The starting design was a 116-residue nanobody (VHH) modelled against bacterial peptide methionine sulfoxide reductase MsrB. Nothing was measured experimentally; all structures and effects on binding are computational predictions.

Target sequence: MPRQDEAVAQDKSGDVEKVTIVEVASDGTTKGAVTVDKVVRTKEEWKERLTDEQYYVTREKGTERAFTGKYNKHYEDGVYKCIGCGTPLFASGTKYESGTGWPSFYEPVAEENIDEKMDLSYGMIRTEVLCKRCDAHLGHVFTDGPQPTGLRYCMNSASLDFEPEKKAPSEK

Starting nanobody: QLQLVESGGGLVQAGGSLRLSCTASGSVAPEGWFRQGPGKEREFVAYINLWRGSPYYADSVKGRFTISRDNAKNTLYLQMNSLKSEDTAVYYCAAQDKNDGDRQVWGKGTRVTVSS

This is the structural model for those sequences.
């Protein structure tokens, strides 16, 4: 019964929904596009996999409190992945200090890996950013960002899982 | 974000057309149109994504209104065709404030009156 509300894309077509995402190495280097199954889970399945805060942010479109997220002041080299499905989203090289209290990036690793939806909450126009593969709410994108893109992808730390860059031996 | 200036409103017969413009100065970019009819709350009309150019429309205006943007002039347009009396409203341009990305910046509005 719970699966009917969460699995609309898969339940009666007989086909698993597919999406195209771009895979990346831990240093942010693209490995190319792949077609994968969309990750669809019930609310109960997500609650079992996620902390309460991660669920609130990613499945209920919540926003973590400014200046409290673990990646707000985090600048290690690596890749930020979706906490729900592991899809690579942002590389550390695009992270910058915005002063907003949320981790901010000026572009994703690939536009294929995110979706954007209009968000009219609170009487405002904002562009919601979601994970392409699992529809996790990640945050919002604004046009007040730095060069080269002019964009600010303002993300919740609770939607992200950081993979540090794996350094290869340099003698080659 | 010093100002947004809307223009192009006016009185028009039902079935007619108008084109609204919104020019922004400073560090803001206009992204959308809202409207407020007599005795109603402000409602969404149209939005355009600046980096992808993907338009979004309220159901009540789909197929009749077209949003577009001239990036060189930092100007947002709303082409309104097949106007109806229920389109009568003050139309507001909305943009994001670069100094506070969560703050919406609004223009003064331009009045559109559609007579039957």
């Amino acid at each position: 019964m719970p699966r009917q509300d969460e699995a609309v894309a898969q339940d009666k077509s007989g086909d698993v929904e597919k999406v195209t995402i771009v895979e990346v190495a831990s240093d942010g280097t693209t490995k190319g596009a792949v077609t994968v199954d969309k990750v669809v889970r019930t609310k109960e399945e997500w609650k079992e996999r996620l902390t309460d805060e991660q669920y609130y942010v990613t499945r209920e479109k919540g926003t973590e409190r400014a200046f409290t997220g673990k990646y707000n002041k985090h600048y290690e080299d690596g890749v930020y992945k979706c906490i729900g499905c592991g899809t690579p989203l942002f590389a550390s090289g695009t992270k910058y200090e915005s002063g907003t209290g949320w981790p901010s990036f000026y572009e994703p690793v690939a536009e294929e890996n995110i979706d954007e939806k209009m968000d009219l909450s609170y009487g405002m126009i904002r562009t919601e950013v979601l994970c392409k593969r699992c529809d996790a709410h990640l945050g919002h994108v604004f046009t007040d960002g730095p060069q080269p893109t002019g964009l600010r992808y303002c993300m919740n730390s609770a939607s992200l899982d950081f993979e540090p860059e794996k350094k290869a031996p340099s003698e080659k | 974000q010093l100002q947004l200036v809307e223009s192009g409103g006016g009185l028009v017969q039902a079935g007619g057309s108008l084109r609204l413009s919104c020019t922004a100065s400073g560090s803001v970019a206009p992204e959308g149109w809202f409207r407020q009819g007599p005795g109603k709350e402000r409602e969404f009309v149209a939005y355009i994504n600046l980096w992808r150019g993907s338009p979004y429309y309220a159901d009540s205006v789909k197929g009749r209104f077209t949003i577009s943007r001239d990036n060189a002039k930092n100007t947002l347009y709303l082409q309104m065709n097949s106007l109806k009396s229920e389109d009568t409203a003050v139309y507001y341009c909305a943009a994001q404030d670069k100094n506070d990305g969560d703050r919406q910046v609004w223009g003064k509005g331009t009045r559109v009156t559609v007579s039957s």

Residues are numbered sequentially along each chain, not by an antibody scheme. The nanobody sat across several strands and loops of MsrB. Its Phe34, Phe44, Tyr47 and Tyr56 covered a hydrophobic patch formed by target Met118, Leu120 and Ile125. Binder Asn49, Trp51 and Arg52 gathered around target Glu116, while binder Gln96, Gly101 and Gln104 hydrogen-bonded to the target loops bearing Ile125, Thr143 and Asp144. Each variant was built on, and compared with, the best design so far, termed the working design.

## Variant 1: Gln104Asn

Gln104Asn was predicted to be affinity-reducing and was not retained. Binder Gln104 had rested against target Met124 and hydrogen-bonded to the backbone of Ile125. The variant could not be placed reliably, but asparagine is one methylene shorter, so its amide may have fallen short of that backbone.

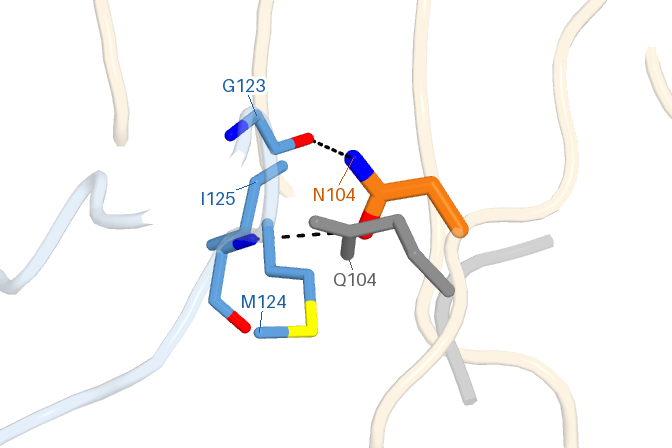
Gln104Asn near target Gly123, Met124 and Ile125, with the old side chain in gray, the new one in orange and target residues in blue. Throughout, dashed lines are the polar contacts of just the one model drawn; the text goes by what most predictions agree on, which may be fewer bonds.

## Variant 2: Glu31Met

For Glu31Met, the model expected binding to hold, and the working design stayed unchanged. Binder Glu31 had only grazed target Thr143, and methionine found no lasting partner. Nearby contacts shifted, perhaps offsetting each other: binder Ala29 replaced Leu50 against target Thr143, binder Phe34 reached target Leu120, and binder Gln96 left target Phe142 and Thr143 for the Ile125 backbone.

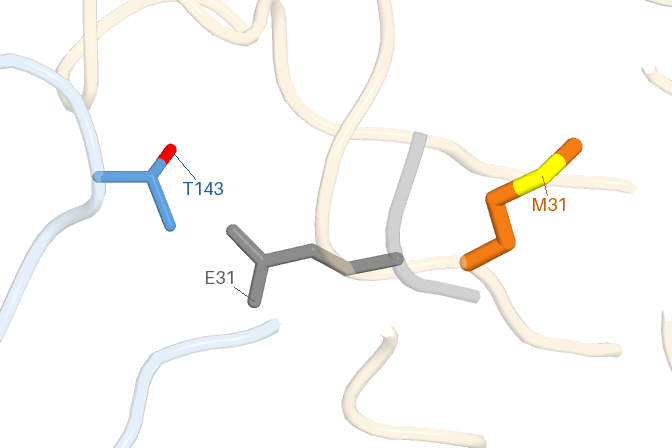
Glu31Met beside target Thr143.

## Variant 3: Gly101Tyr

Gly101Tyr was computed to be strongly unfavorable for binding and was discarded. The backbone of binder Gly101 had hydrogen-bonded to target Asp144; the tyrosine variant gave no dependable structure. Glycine fits tight spaces and unusual backbone angles, so a bulky ring plausibly disrupted this approach.

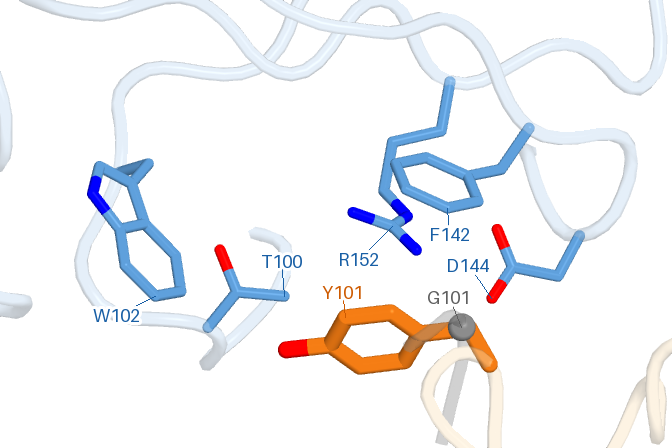
Gly101Tyr with target Thr100, Trp102, Phe142, Asp144 and Arg152.

## Variant 4: Lys98Asn

Under Lys98Asn, interaction with the target was predicted to be heavily disfavored, so lysine stayed. Binder Lys98 had made only marginal contact with target Asp144, and the variant's placement was uncertain. The contacts do not explain so large a loss, although lysine may have attracted the aspartate or supported its own loop.

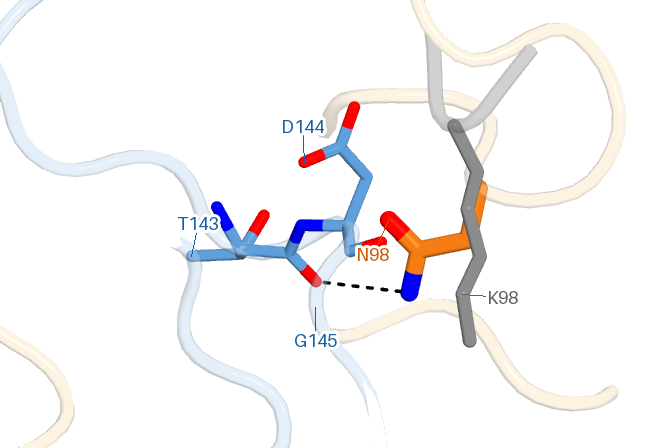
Lys98Asn near target Thr143, Asp144 and Gly145.

## Variant 5: Arg52Tyr/Asp102Glu

With Arg52Tyr/Asp102Glu on the binder, modelled binding was down against the working design, and neither change was kept. Binder Arg52 had lain against target Glu111 and formed a salt bridge with Glu116, whereas binder Asp102 had skimmed target Met124, Phe142 and Arg152. The new contacts were unresolved. Losing the positive charge is a plausible cause, but the two changes cannot be separated here.

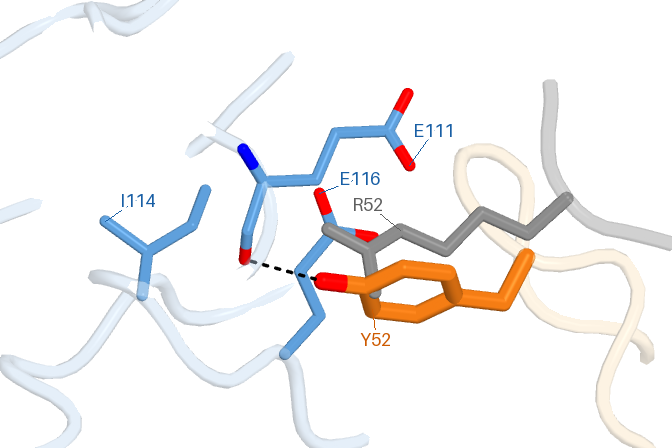
Arg52Tyr with target Glu111, Ile114 and Glu116.

## Variant 6: Arg52Ser

Arg52Ser was predicted to be sharply affinity-reducing and was dropped. No trustworthy complex emerged, but a short, neutral serine cannot reproduce arginine's salt bridge to target Glu116. This single change suggests that charge, reach or both mattered beside the target's glutamates.

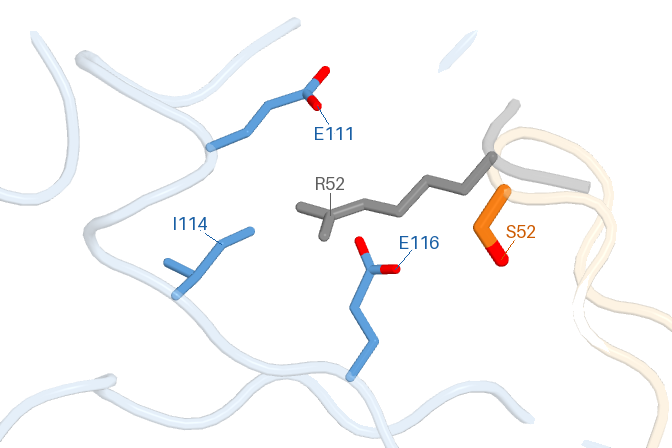
Arg52Ser with target Glu111, Ile114 and Glu116.

## Variant 7: Lys98Gly

For Lys98Gly, the model expected binding to fall steeply, and the working design stood. The lysine that had brushed target Asp144 was gone, and the variant's binding mode was unclear. Glycine and asparagine both remove a long, positively charged side chain, consistent with an electrostatic or structural role for binder Lys98.

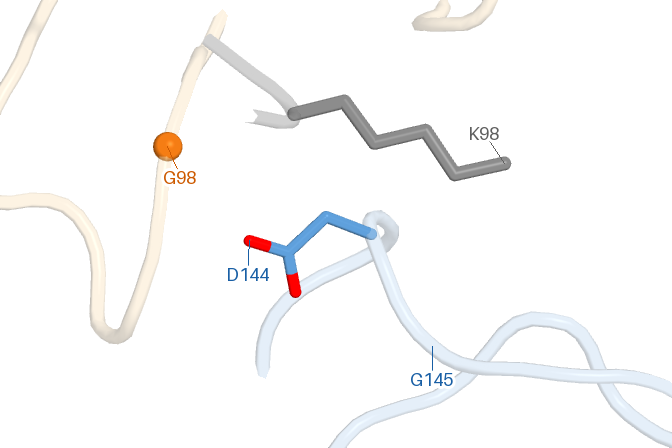
Lys98Gly laid onto the earlier design's pose, near target Asp144 and Gly145.

## Variant 8: Trp51Arg/Gly101Leu

Trp51Arg/Gly101Leu was computed to be unfavorable for binding and was set aside. Binder Trp51 had hydrogen-bonded to target Glu116 and leaned on Thr127, Val141 and Leu151, while binder Gly101 had bonded to target Asp144. Neither replacement could be located with confidence. A charge on a partly nonpolar surface, crowding at the glycine site, or both could have been responsible.

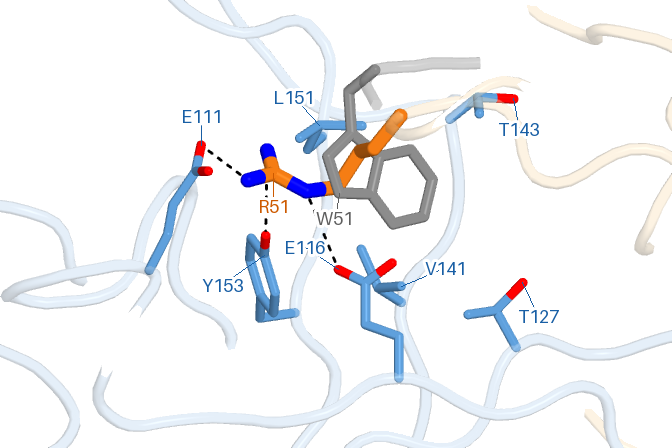
Trp51Arg amid target Glu111, Glu116, Thr127, Val141, Thr143, Leu151 and Tyr153.

## Variant 9: Glu31Leu/Tyr47Leu

Under Glu31Leu/Tyr47Leu, the predicted interaction was essentially unaffected, and the pair was not adopted. Binder Leu47 preserved tyrosine's contacts with target Met118 and Ile125 but lost its hydrogen bond to Thr127, and binder Leu31 newly met target Ile125. Binder Gln96 lost its contacts with target Phe142 and Thr143, and binder Asp100 approached the like-charged target Asp144. The added hydrophobic contact may have balanced these costs.

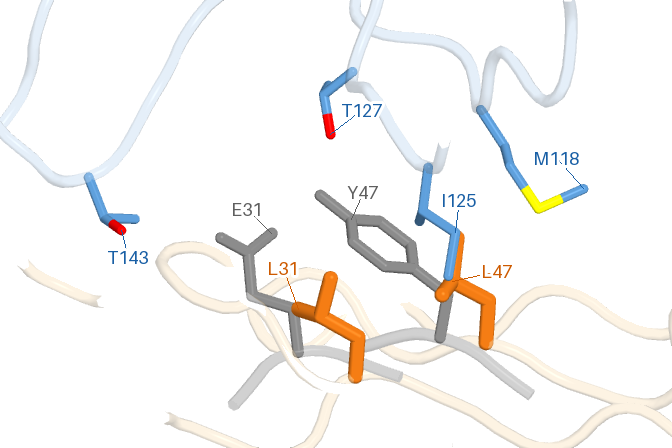
Glu31Leu/Tyr47Leu with target Met118, Ile125, Thr127 and Thr143.

## Variant 10: Gln96Thr/Gly101Arg

With Gln96Thr/Gly101Arg, modelled binding was far below that of the working design, and both changes were rejected. Binder Gln96 had contacted target Phe142 and the Thr143 backbone, next to the bond between binder Gly101 and target Asp144. No reliable arrangement replaced these. Earlier variants had shed those glutamine contacts without a net penalty, which casts suspicion on the glycine replacement without isolating it.

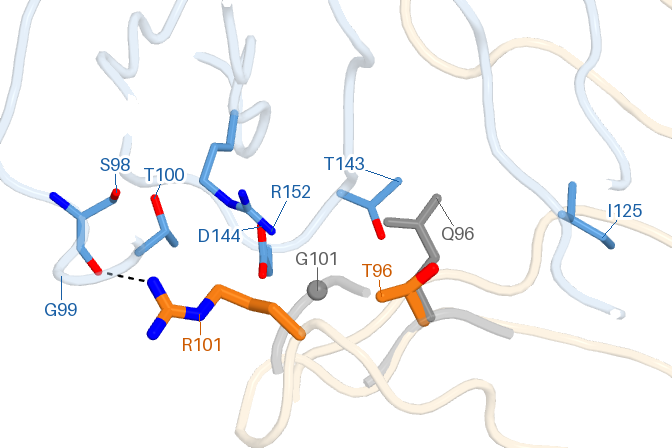
Gln96Thr/Gly101Arg with target Ser98, Gly99, Thr100, Ile125, Thr143, Asp144 and Arg152.

## Variant 11: Trp51Asn

Trp51Asn was predicted to be affinity-neutral, and tryptophan remained. Asparagine kept contact with target Leu151 but gave up Glu116, Thr127 and Val141. Despite its broad footprint, the indole apparently offered little net advantage over a small amide.

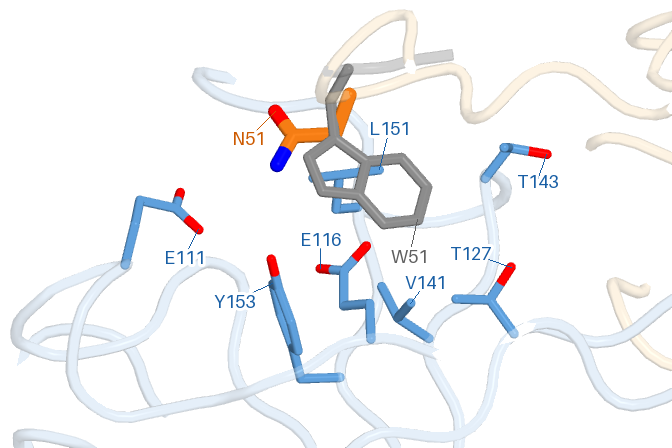
Trp51Asn amid target Glu111, Glu116, Thr127, Val141, Thr143, Leu151 and Tyr153.

## Variant 12: Gly101Asn

For Gly101Asn, the model expected binding to fall, so glycine was kept. The structure was too uncertain to show whether the backbone bond to target Asp144 survived. Asparagine tolerates some glycine-like backbone angles and cost less than tyrosine, yet even its modest side chain may have been too large.

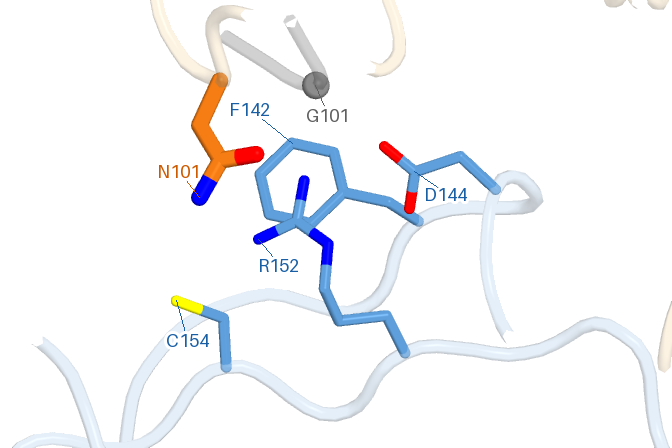
Gly101Asn laid onto the earlier design's pose, near target Phe142, Asp144, Arg152 and Cys154.

## Variant 13: Ala29Ser/Pro55Ile

Ala29Ser/Pro55Ile was computed to be strongly favorable for binding and became the working design. Neither position touched the target consistently, before or after. Elsewhere, binder Phe34 gained contact with target Leu120, binder Phe44 reached target Ile125, and binder Asn49 added a hydrogen bond to target Thr127, while binder Arg52 stopped packing against target Glu116. The benefit was presumably indirect: removing proline's backbone constraint or adding a serine hydroxyl may have let the loops settle differently. Neither change was tested alone.

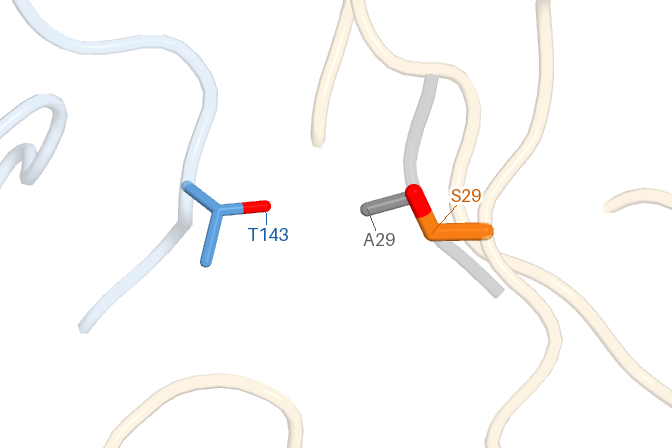
Ala29Ser with target Thr143.

## Variant 14: Trp51Tyr

Under Trp51Tyr, interaction with the target was predicted to be favored, and the change joined Ala29Ser/Pro55Ile. In the updated working design, binder Trp51 had contacted target Ile114, Glu116, Thr127, Val129, Val141, Leu151 and Tyr153, hydrogen-bonding to the last. Tyrosine retained that bond and all but the Ile114 and Val129 contacts. The contacts alone do not explain the gain; the phenol may have fitted more easily than tryptophan while covering more surface than asparagine.

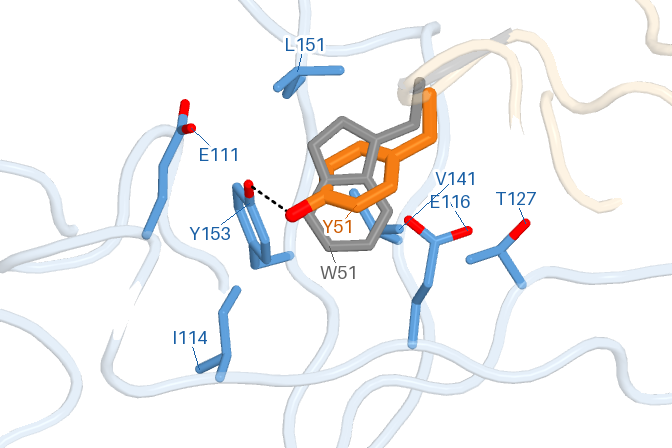
Trp51Tyr amid target Glu111, Ile114, Glu116, Thr127, Val141, Leu151 and Tyr153.

## Variant 15: Asn49Asp/Tyr51Arg

With Asn49Asp/Tyr51Arg, modelled binding was down sharply against the working design, and the pair was discarded. Binder Asn49 had hydrogen-bonded to target Glu116 and Thr127; aspartate instead brought a negative charge close to Glu116. Binder Arg51 formed a salt bridge with that glutamate and still met target Leu151, but lost Thr127, Val141 and Tyr153. Binder Phe34 and Phe44 lost their recently gained contacts and Tyr47 its hydrogen bond, although Arg52 and Gln96 picked up contacts. Charge repulsion and poorer packing probably outweighed the gains, with each change's share unknown.

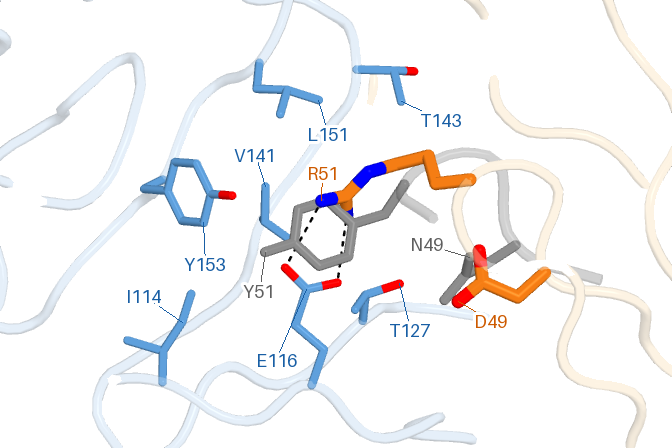
Asn49Asp/Tyr51Arg amid target Ile114, Glu116, Thr127, Val141, Thr143, Leu151 and Tyr153.

## Final design and target preferences

The best design was Ala29Ser/Trp51Tyr/Pro55Ile, which had a confidently modelled interface and far better predicted binding than the start.

Final nanobody: QLQLVESGGGLVQAGGSLRLSCTASGSVSPEGWFRQGPGKEREFVAYINLYRGSIYYADSVKGRFTISRDNAKNTLYLQMNSLKSEDTAVYYCAAQDKNDGDRQVWGKGTRVTVSS

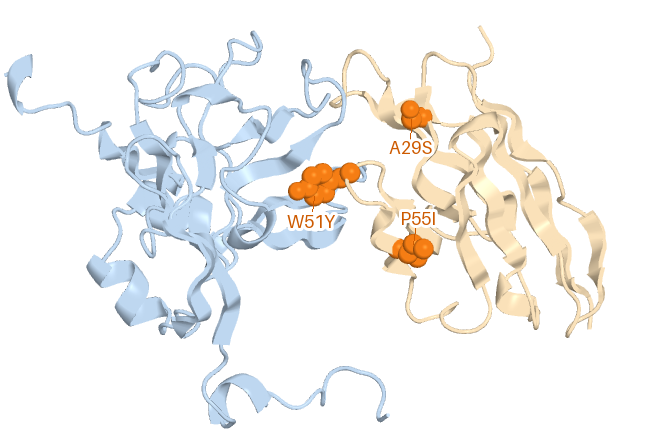
The final complex, with the target in pale blue, the binder in pale orange and the Ala29Ser/Trp51Tyr/Pro55Ile side chains as orange spheres.

The predictions favored hydrophobic cover for target Met118, Leu120 and Ile125, supplied by binder Phe34, Phe44, Tyr47 and Tyr56; leucine at 47 was tolerated in one pairing. The target's glutamates were best matched by hydrogen-bond donors and a positive charge: in the final model, binder Asn49, Ser54 and Tyr56 bonded to target Glu116, and binder Arg52 formed its salt bridge with target Glu111. Tyrosine was the best residue tried at binder position 51, lying against target Val141, Leu151 and Tyr153.

Along the target's loops, the predictions favored binder glycine at 101 and lysine at 98 near target Asp144, and binder glutamine at 104 to reach the backbone of target Ile125. Binder Gln96 bonded to target Thr143, and binder Asp102 paired with target Arg152. Outside the contact surface, binder Ser29 and Ile55 were favored together. The predictions argued against adding a side chain at binder position 101, shortening Arg52, Lys98 or Gln104, or combining an acid at 49 with arginine at 51.